Client: Which surface of the target does this antibody Fv cover?

Consultant: A mostly helical patch of molybdopterin converting factor and its adjoining loops, acidic at one end and more hydrophobic at the other. The structures, and every verdict on whether binding improves, worsens or holds, are computed rather than measured.

Client: Here is the target: MEIQIISFGKISEFIAHQKLEISDISNTDELKAYLETSFPLLSNMKYKLSLNKDIVQENTAISNQDTVGIMPPFSGG

And the starting design: VH: QVQLQQSDAELVKPGASVKISCKASGYTSTISVTHWAKQKPEQGLEWIGYIFLSSGKAKYNEKFKGKATLTADKSSSTAYMQLNSLTSEDSAVYFCKRSPKDHWGQGTTLTVSS VL: DIQMTQSPASLSVSVGETVTITCRASENIGNQLAWYQQKQGKSPQLLVYAASYLADGVPSRFSGSGSGTQYSLKINSLQSEDFGSYYCQHHLLLLLTFGGGTRLEIK

Structure prediction before any mutation:
């Protein structure tokens, strides 16, 4: 499947907006494992994912053509 | 502190199978991916595959399909690698590695001898 | 398939010297490259991630650099504990590829 990655703030300095072809990743927990393995700077910071503009609060299925946002931490959370 | 403990060294005959374990302890966050690598004496590291601990989904380096089988037990935080139809070419040290954070097991030496 | 070509394969140097080890990727890898140190009989230890970021606890005499297809690990003022093997590693998604390694020996 293909998904779109959109990065915000300081995260955009090391993760570019990109389309990602994935075959063995089907949910947000697996995507987090990929992102932190591929971009180790991410594993040293707090961040949040969004899936089609909704903040991910629990493991959620990913579908073809979904948009995933990667957002830095902010006060008030 | 996360520690990865691998099972003890194995001495086996050609044609046998072995199952190597990799258990996490000192758990502080989700460790969701375990990689496995092979290192023959005086040689470099060769990636075998990975497994998601939570789902048991695995992916293999094409060279190791049919040789290696990865499984996981989420409740014990343990990943396993089974190696089948052993030959002397399988004699090596095998490492597990967890991601995201970079943690390595101590290695398991496999000796296949007739 | 991305191939990682690491050079030199071995190097004999003295304490206090400066060493550069290189890793060439067969295509642009977008700084998705790590450097590992492995002492004999031990597991690899992370030195550098994302091409240029030092892992926690790694001495500042180590540095990583490069972009695109060309990457380097530099060790300034070698210490006796720096001898051993060094590997570059690339990852694409969760697929890992290691360089062939560099054995650093005391002269």
């Amino acid at each position: 499947m293909e998904i779109q990655i959109i990065s915000f703030g300081k995260i955009s300095e090391f993760i570019a907006h990109q389309k990602l072809e994935i075959s063995d990743i089907s949910n947000t927990d697996e995507l987090k494992a990929y992102l932190e393995t591929s971009f180790p700077l991410l594993s040293n910071m707090k961040y949040k994912l969004s899936l089609n503009k909704d903040i991910v609060q629990e493991n959620t299925a990913i579908s073809n053509q979904d948009t995933v946002g990667i957002m830095p931490p902010f006060s008030g959370g | 502190q996360v520690q990865l403990q691998q099972s003890d060294a194995e001495l086996v005959k050609p044609g046998a199978s072995v199952k190597i374990s990799c258990k996490a302890s000192g758990y502080t966050s989700t460790i969701s991916v375990t990689h496995w690598a092979k290192q023959k004496p005086e040689q470099g590291l060769e990636w075998i595959g990975y497994i998601f601990l939570s789902s048991g989904k695995a992916k293999y380096n094409e060279k190791f399909k049919g040789k290696a089988t990865l499984t996981a037990d989420k409740s014990s935080s343990t990943a396993y690698m089974q190696l089948n139809s052993l030959t002397s070419e399988d004699s090596a040290v095998y490492f597990c590695k967890r991601s995201p954070k970079d943690h390595w097991g101590q290695g398991t030496t496999l000796t296949v001898s007739s | 398939d991305i191939q990682m070509t690491q050079s030199p394969a071995s190097l004999s140097v003295s304490v206090g010297e400066t060493v550069t080890i290189t890793c060439r990727a067969s295509e642009n890898i977008g700084n998705q490259l790590a450097w590992y140190q492995q002492k004999q009989g031990k597991s690899p230890q992370l030195l550098v991630y994302a091409a240029s970021y030092l892992a926690d606890g790694v001495p500042s005499r180590f540095s990583g650099s490069g972009s695109g297809t060309q990457y380097s690990l530099k060790i300034n003022s070698l210490q006796s504990e720096d001898f051993g093997s060094y590997y570059c590693q690339h990852h694409l998604l969760l697929l890992l590829t290691f360089g062939g390694g560099t054995r650093l020996e005391i002269k």

How do they meet?

Consultant: I number each chain sequentially, marking heavy and light residues H: and L: and leaving target residues bare. CDR-H2 faces Asp24 and Glu30, CDR-H3 and CDR-L3 cover the helix around Thr37, and L:Tyr49 and L:Tyr53 lie against Leu41. Each candidate is built on, and compared with, the best design so far, the template.

Client: What does H:Val33→Ile do?

Consultant: The predicted effect is positive, so it becomes the template. In CDR-H1, valine only grazes Ala33, whereas isoleucine rests against it, its extra carbon probably filling a gap. H:Ser99 also gains a hydrogen bond to Thr37, though L:Leu93 loosens from Tyr34 and Ser38.

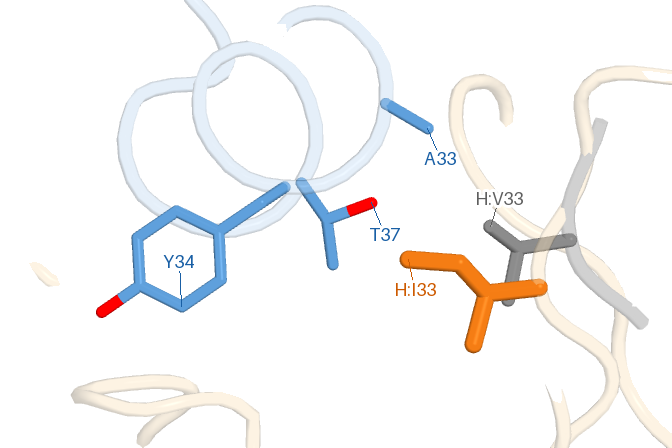
H:Val33→Ile near Ala33, Tyr34 and Thr37, with the old side chain gray, the new one orange and target residues blue. Only one of the repeated predictions is pictured each time, with dashes for its possible hydrogen bonds; the text counts only contacts that most of the models share.

Client: And H:Ser55→His with L:Leu93→Thr?

Consultant: The calculation strongly disfavors the pair. Histidine keeps serine's hydrogen bond to Glu30 and adds packing, while threonine loses leucine's faint contacts with Tyr34 and Ser38. Light-chain contacts with Leu41 and Asn44 also go, but these losses hardly explain so large a drop.

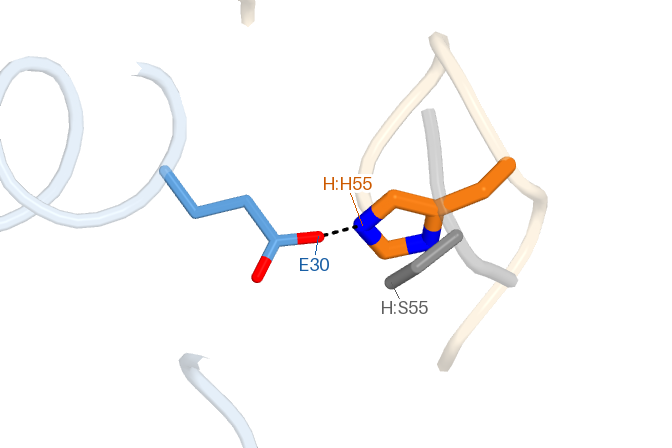
H:Ser55→His beside Glu30.

Client: What about H:Ile31→Asp, H:Ser99→Phe and L:Tyr49→Pro?

Consultant: Together they are predicted to destabilize the complex greatly. Phenylalanine and proline still pack but lack the hydroxyls that bond to Thr37 and Asn44, respectively. Aspartate takes isoleucine's place against Asp29, where like charges may repel, and CDR-H2 loses packing on Asp24 and Ile25.

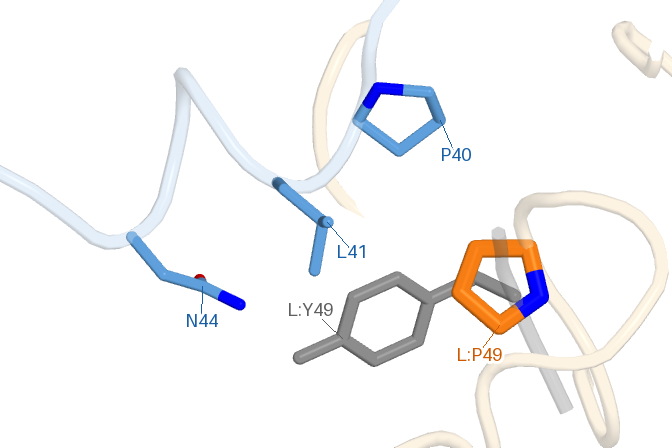
L:Tyr49→Pro with Pro40, Leu41 and Asn44.

Client: How do L:Leu95→Pro and L:Leu96→Tyr fare?

Consultant: They are favored by the calculation, and both enter the template. Neither CDR-L3 leucine holds the target steadily. Tyrosine just reaches Tyr34, Thr37 and Ser38, while proline stays out of contact and may shape the loop. The heavy chain gains contacts as the light chain loses others, so the cause is unclear.

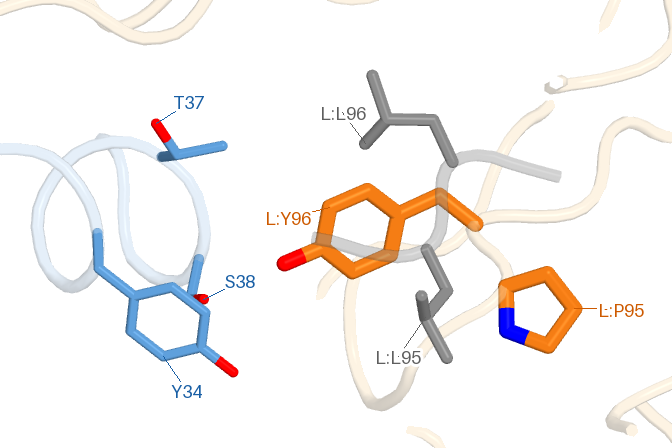
L:Leu95→Pro and L:Leu96→Tyr with Tyr34, Thr37 and Ser38.

Client: Suppose we combine L:Tyr49→Phe, L:His91→Thr and L:Leu94→Pro.

Consultant: That is predicted to stabilize the complex, and all three carry forward. Where histidine only brushes Thr37 and Ser38, threonine makes two hydrogen bonds with Ser38, which L:Gln32 and the backbone of L:Leu92 now bond to as well. Proline adds packing on Tyr34. In the framework, phenylalanine keeps Pro40 but gives up Leu41 and the Asn44 bond. CDR-L3 seems better seated, though no single replacement can take the credit.

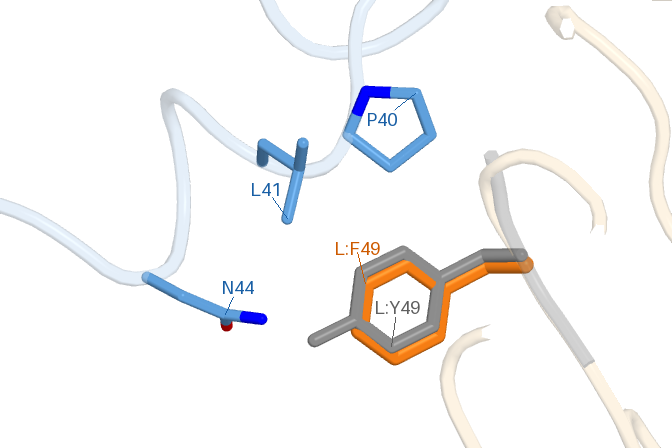
L:Tyr49→Phe near Pro40, Leu41 and Asn44.

Client: What of H:Phe52→Tyr, H:Ser55→Gly and L:Leu92→Phe?

Consultant: This candidate is less likely to bind, by the model. Tyrosine keeps the ring's packing and adds a hydrogen bond to Asp24, but glycine drops the Glu30 bond and L:Phe92 the backbone bond to Ser38. Those losses may outweigh the gain.

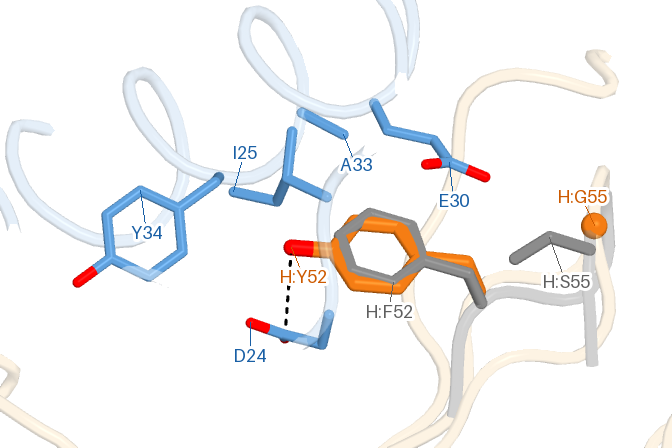
H:Phe52→Tyr and H:Ser55→Gly with Asp24, Ile25 and Glu30.

Client: And H:Ser55→Pro, H:Ser99→Lys and L:Tyr96→Trp?

Consultant: The predicted effect is strongly negative. No reliable pose emerges, so the new contacts are unknown. The replaced serines bond to Glu30 and Thr37 in the template, and the tyrosine leans on Thr37, so several anchors are at risk.

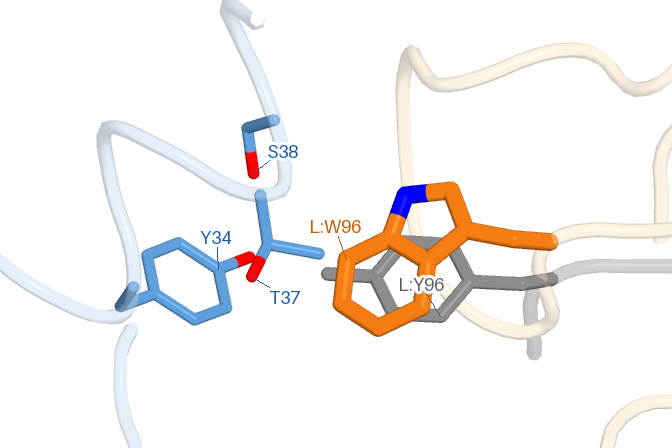
L:Tyr96→Trp near Tyr34, Thr37 and Ser38.

Client: How about L:Asn31→Ile, L:Tyr53→Ser and L:Leu93→Asn?

Consultant: The predicted effect is about neutral, and the template stays. Serine retains little of tyrosine's packing on Leu41, isoleucine newly grazes Phe14 and Leu41, and asparagine skims Tyr34 as leucine does. These positions appear tolerant, unless the effects cancel.

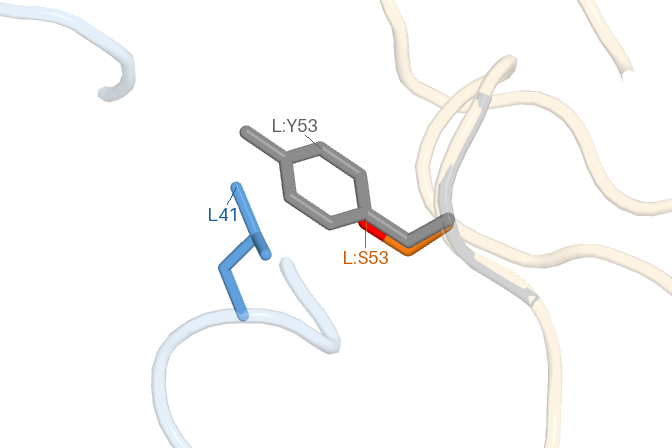
L:Tyr53→Ser beside Leu41.

Client: What happens with H:Phe52→Trp, H:Pro100→Ile and L:Leu92→Ala?

Consultant: They are heavily disfavored by the calculation. Tryptophan adds hydrogen bonds to Asp24 and reaches Ala33 and Tyr34, but isoleucine meets Pro40 instead of proline's partners, Ala33 and Glu36. H:Ile33 loses its packing, H:Ser55 its Glu30 bond and L:Ala92 the Ser38 bond. The added bulk may displace neighbors.

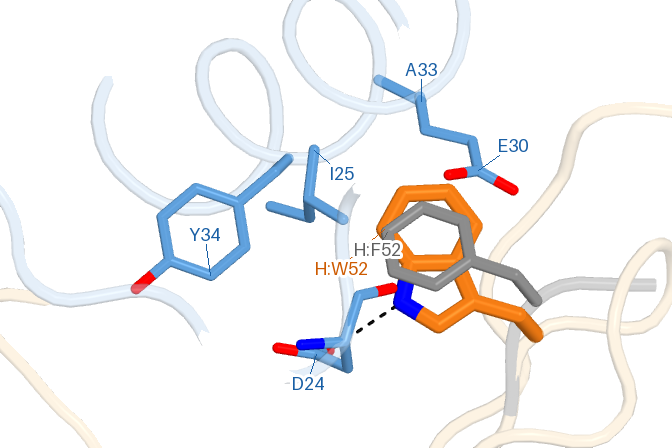
H:Phe52→Trp with Asp24, Ile25, Glu30, Ala33 and Tyr34.

Client: And H:Ser54→Asp with L:Tyr96→Ile?

Consultant: By the model, binding is much less likely, and the pose is uncertain. In the template, serine bonds to Glu30, which an aspartate would probably repel. Removing the ring against Thr37 could also contribute.

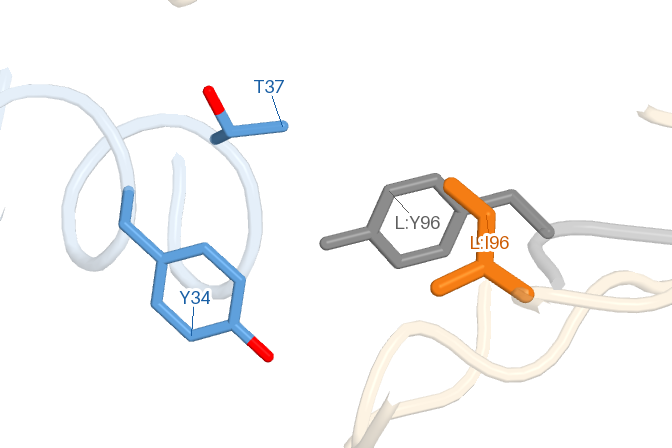
L:Tyr96→Ile near Tyr34 and Thr37.

Client: What does H:Lys57→Ser do alone?

Consultant: Predicted binding is essentially unchanged, so the template keeps lysine. Packing on Asp24 gives way to a hydrogen bond with its backbone, suggesting that this positive charge is dispensable even beside an acid.

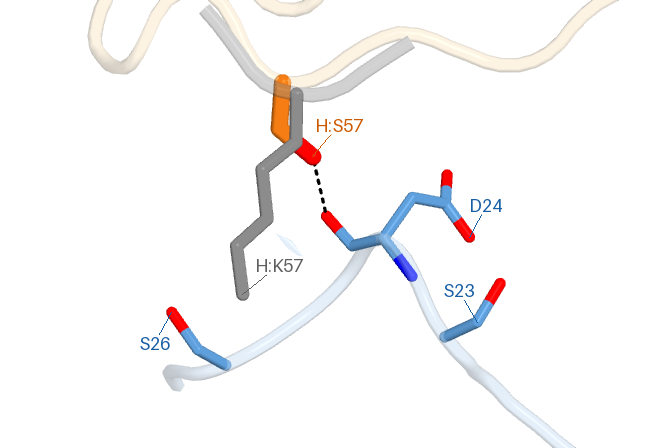
H:Lys57→Ser with Ser23, Asp24 and Ser26.

Client: And H:Pro100→Arg?

Consultant: It is predicted to destabilize the complex severely. Arginine forms a salt bridge with Glu36, but proline's packing on Ala33 and Glu36 disappears, as do light-chain hydrogen bonds to Ser38. Compact, rigid proline in CDR-H3 may let both chains sit close to the helix.

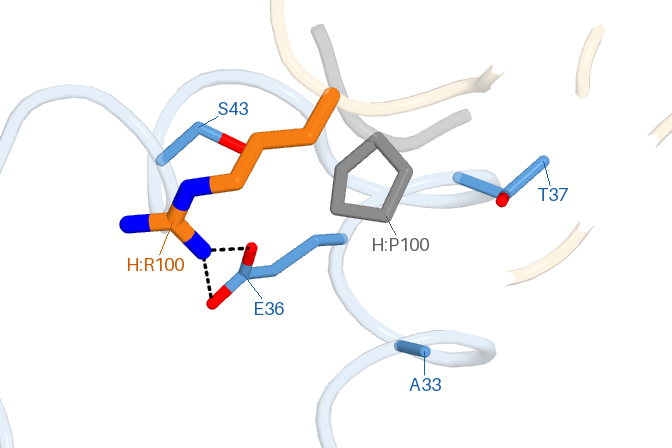
H:Pro100→Arg near Ala33, Glu36, Thr37 and Ser43.

Client: What about H:Ile33→Ser, H:Lys57→Tyr and L:Phe49→Tyr?

Consultant: The predicted effect is large and negative, with no dependable pose. The original residues pack on Ala33, Asp24 and Pro40, respectively. Since earlier templates accommodate L:Tyr49, I suspect the heavy-chain replacements, though neither is isolated.

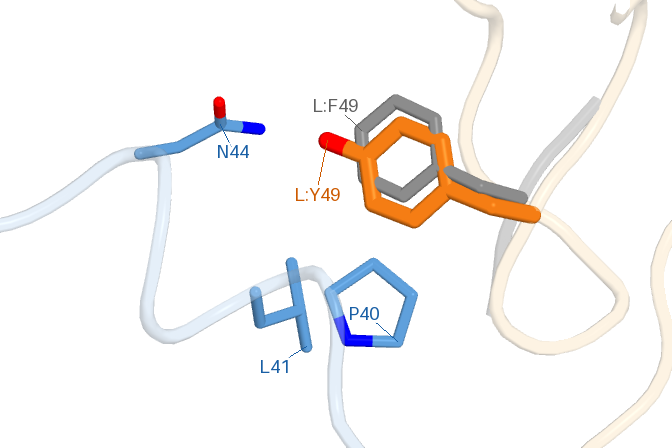
L:Phe49→Tyr laid onto the template's pose, with Pro40, Leu41 and Asn44.

Client: How does H:Phe52→Lys fare?

Consultant: The calculation disfavors it sharply and cannot place the binder with confidence. Phenylalanine spreads across Asp24, Ile25 and Glu30. A flexible lysine presumably cannot supply that broad surface, despite its complementary charge.

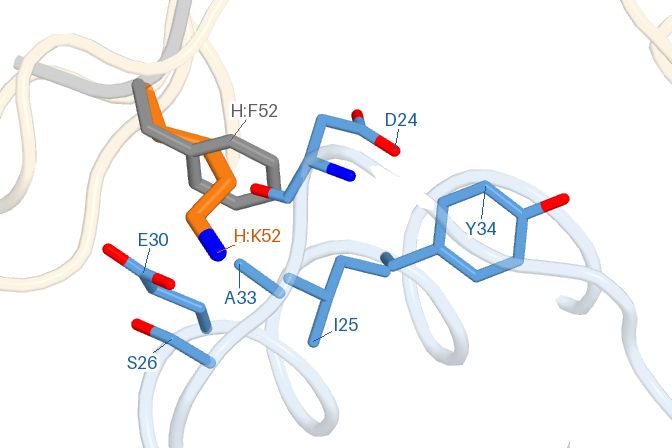
H:Phe52→Lys laid onto the template's pose, near Asp24, Ile25 and Glu30.

Client: And L:Thr91→Ile with L:Tyr96→Phe?

Consultant: The model finds little difference, and the template stands. Isoleucine keeps the bond from its own backbone to Ser38, loses threonine's other bond and adds packing on Pro40. Phenylalanine leaves Thr37 and grazes Tyr34, which H:Ile33 and H:Tyr50 now press against. New packing may offset the lost hydroxyls.

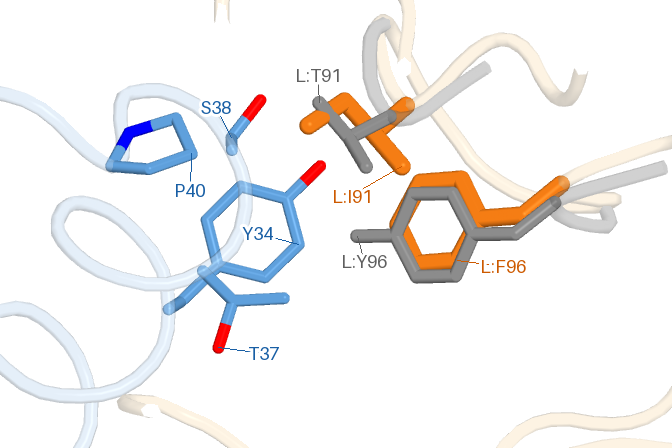
L:Thr91→Ile and L:Tyr96→Phe with Tyr34, Thr37, Ser38 and Pro40.

Client: What about H:Ser55→Pro by itself?

Consultant: It is far less likely to bind, by the model, and yields no trustworthy pose. Proline cannot offer serine's hydrogen bond to Glu30 and may distort CDR-H2. This replacement could suffice to explain the earlier candidate containing it.

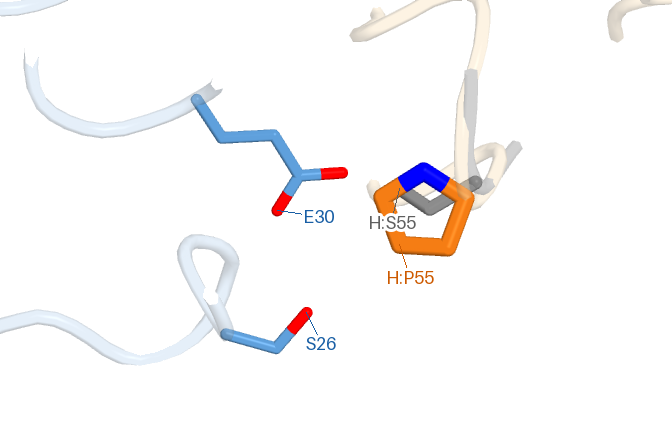
H:Ser55→Pro laid onto the template's pose, beside Ser26 and Glu30.

Client: And H:Ile31→Leu, L:Tyr53→Arg and L:Tyr96→Asn?

Consultant: The calculation strongly disfavors them. The template's residues rest on Asp29, Leu41 and Thr37, respectively, but without a credible new pose I cannot say which contact matters.

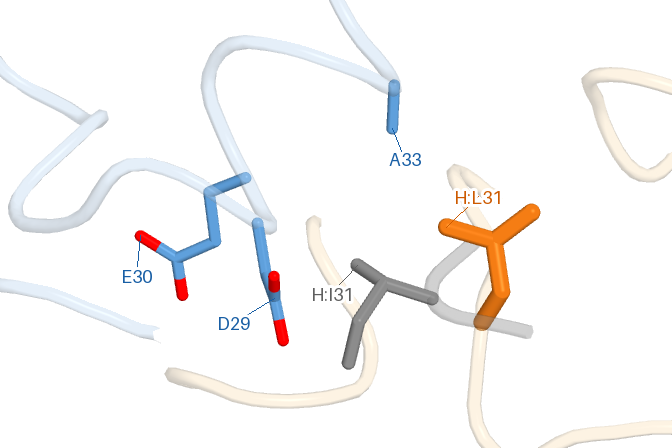
H:Ile31→Leu laid onto the template's pose, with Asp29, Glu30 and Ala33.

Client: Which design is best overall?

Consultant: The template carrying H:Ile33, L:Phe49, L:Thr91, L:Pro94, L:Pro95 and L:Tyr96. It has a confidently modelled interface and is predicted to be far more likely to bind than the start.

Its sequence is: VH: QVQLQQSDAELVKPGASVKISCKASGYTSTISITHWAKQKPEQGLEWIGYIFLSSGKAKYNEKFKGKATLTADKSSSTAYMQLNSLTSEDSAVYFCKRSPKDHWGQGTTLTVSS VL: DIQMTQSPASLSVSVGETVTITCRASENIGNQLAWYQQKQGKSPQLLVFAASYLADGVPSRFSGSGSGTQYSLKINSLQSEDFGSYYCQHTLLPPYTFGGGTRLEIK

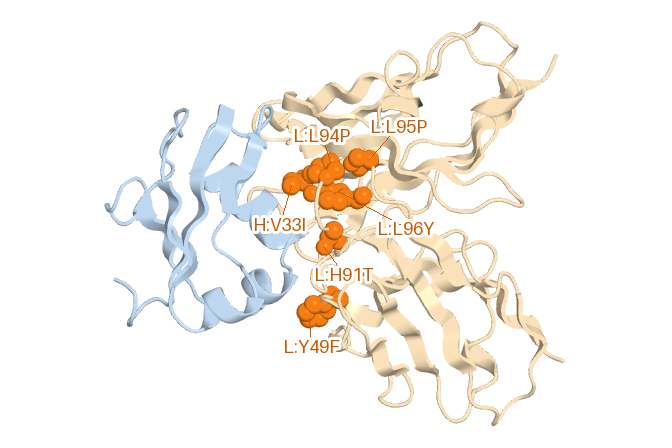
The final complex, with the target pale blue, the binder pale orange and side chains that differ from the start as orange spheres.

Client: So what does this target want from a binder?

Consultant: At the acidic end, the predictions favor an aromatic ring, H:Phe52, and small, neutral hydrogen-bond donors, H:Ser54 and H:Ser55, facing Glu30. Along the helix they favor compact nonpolar packing on Ala33 from H:Ile33 and H:Pro100, with the H:Ser99 hydroxyl at Thr37. In the light chain they favor backbone bonds to Ser38 from positions 91 and 92, L:Pro94 against Tyr34, and aromatic rings at 49 and 96. The evidence for H:Ser54, H:Ser99 and the light chain comes only from combined replacements.

They disfavor proline in place of H:Ser55 and, less certainly, acids facing Asp29 or Glu30. They also disfavor trading H:Phe52 or H:Pro100 for a long, positively charged side chain: on this surface, fit appears to matter more than matching charge.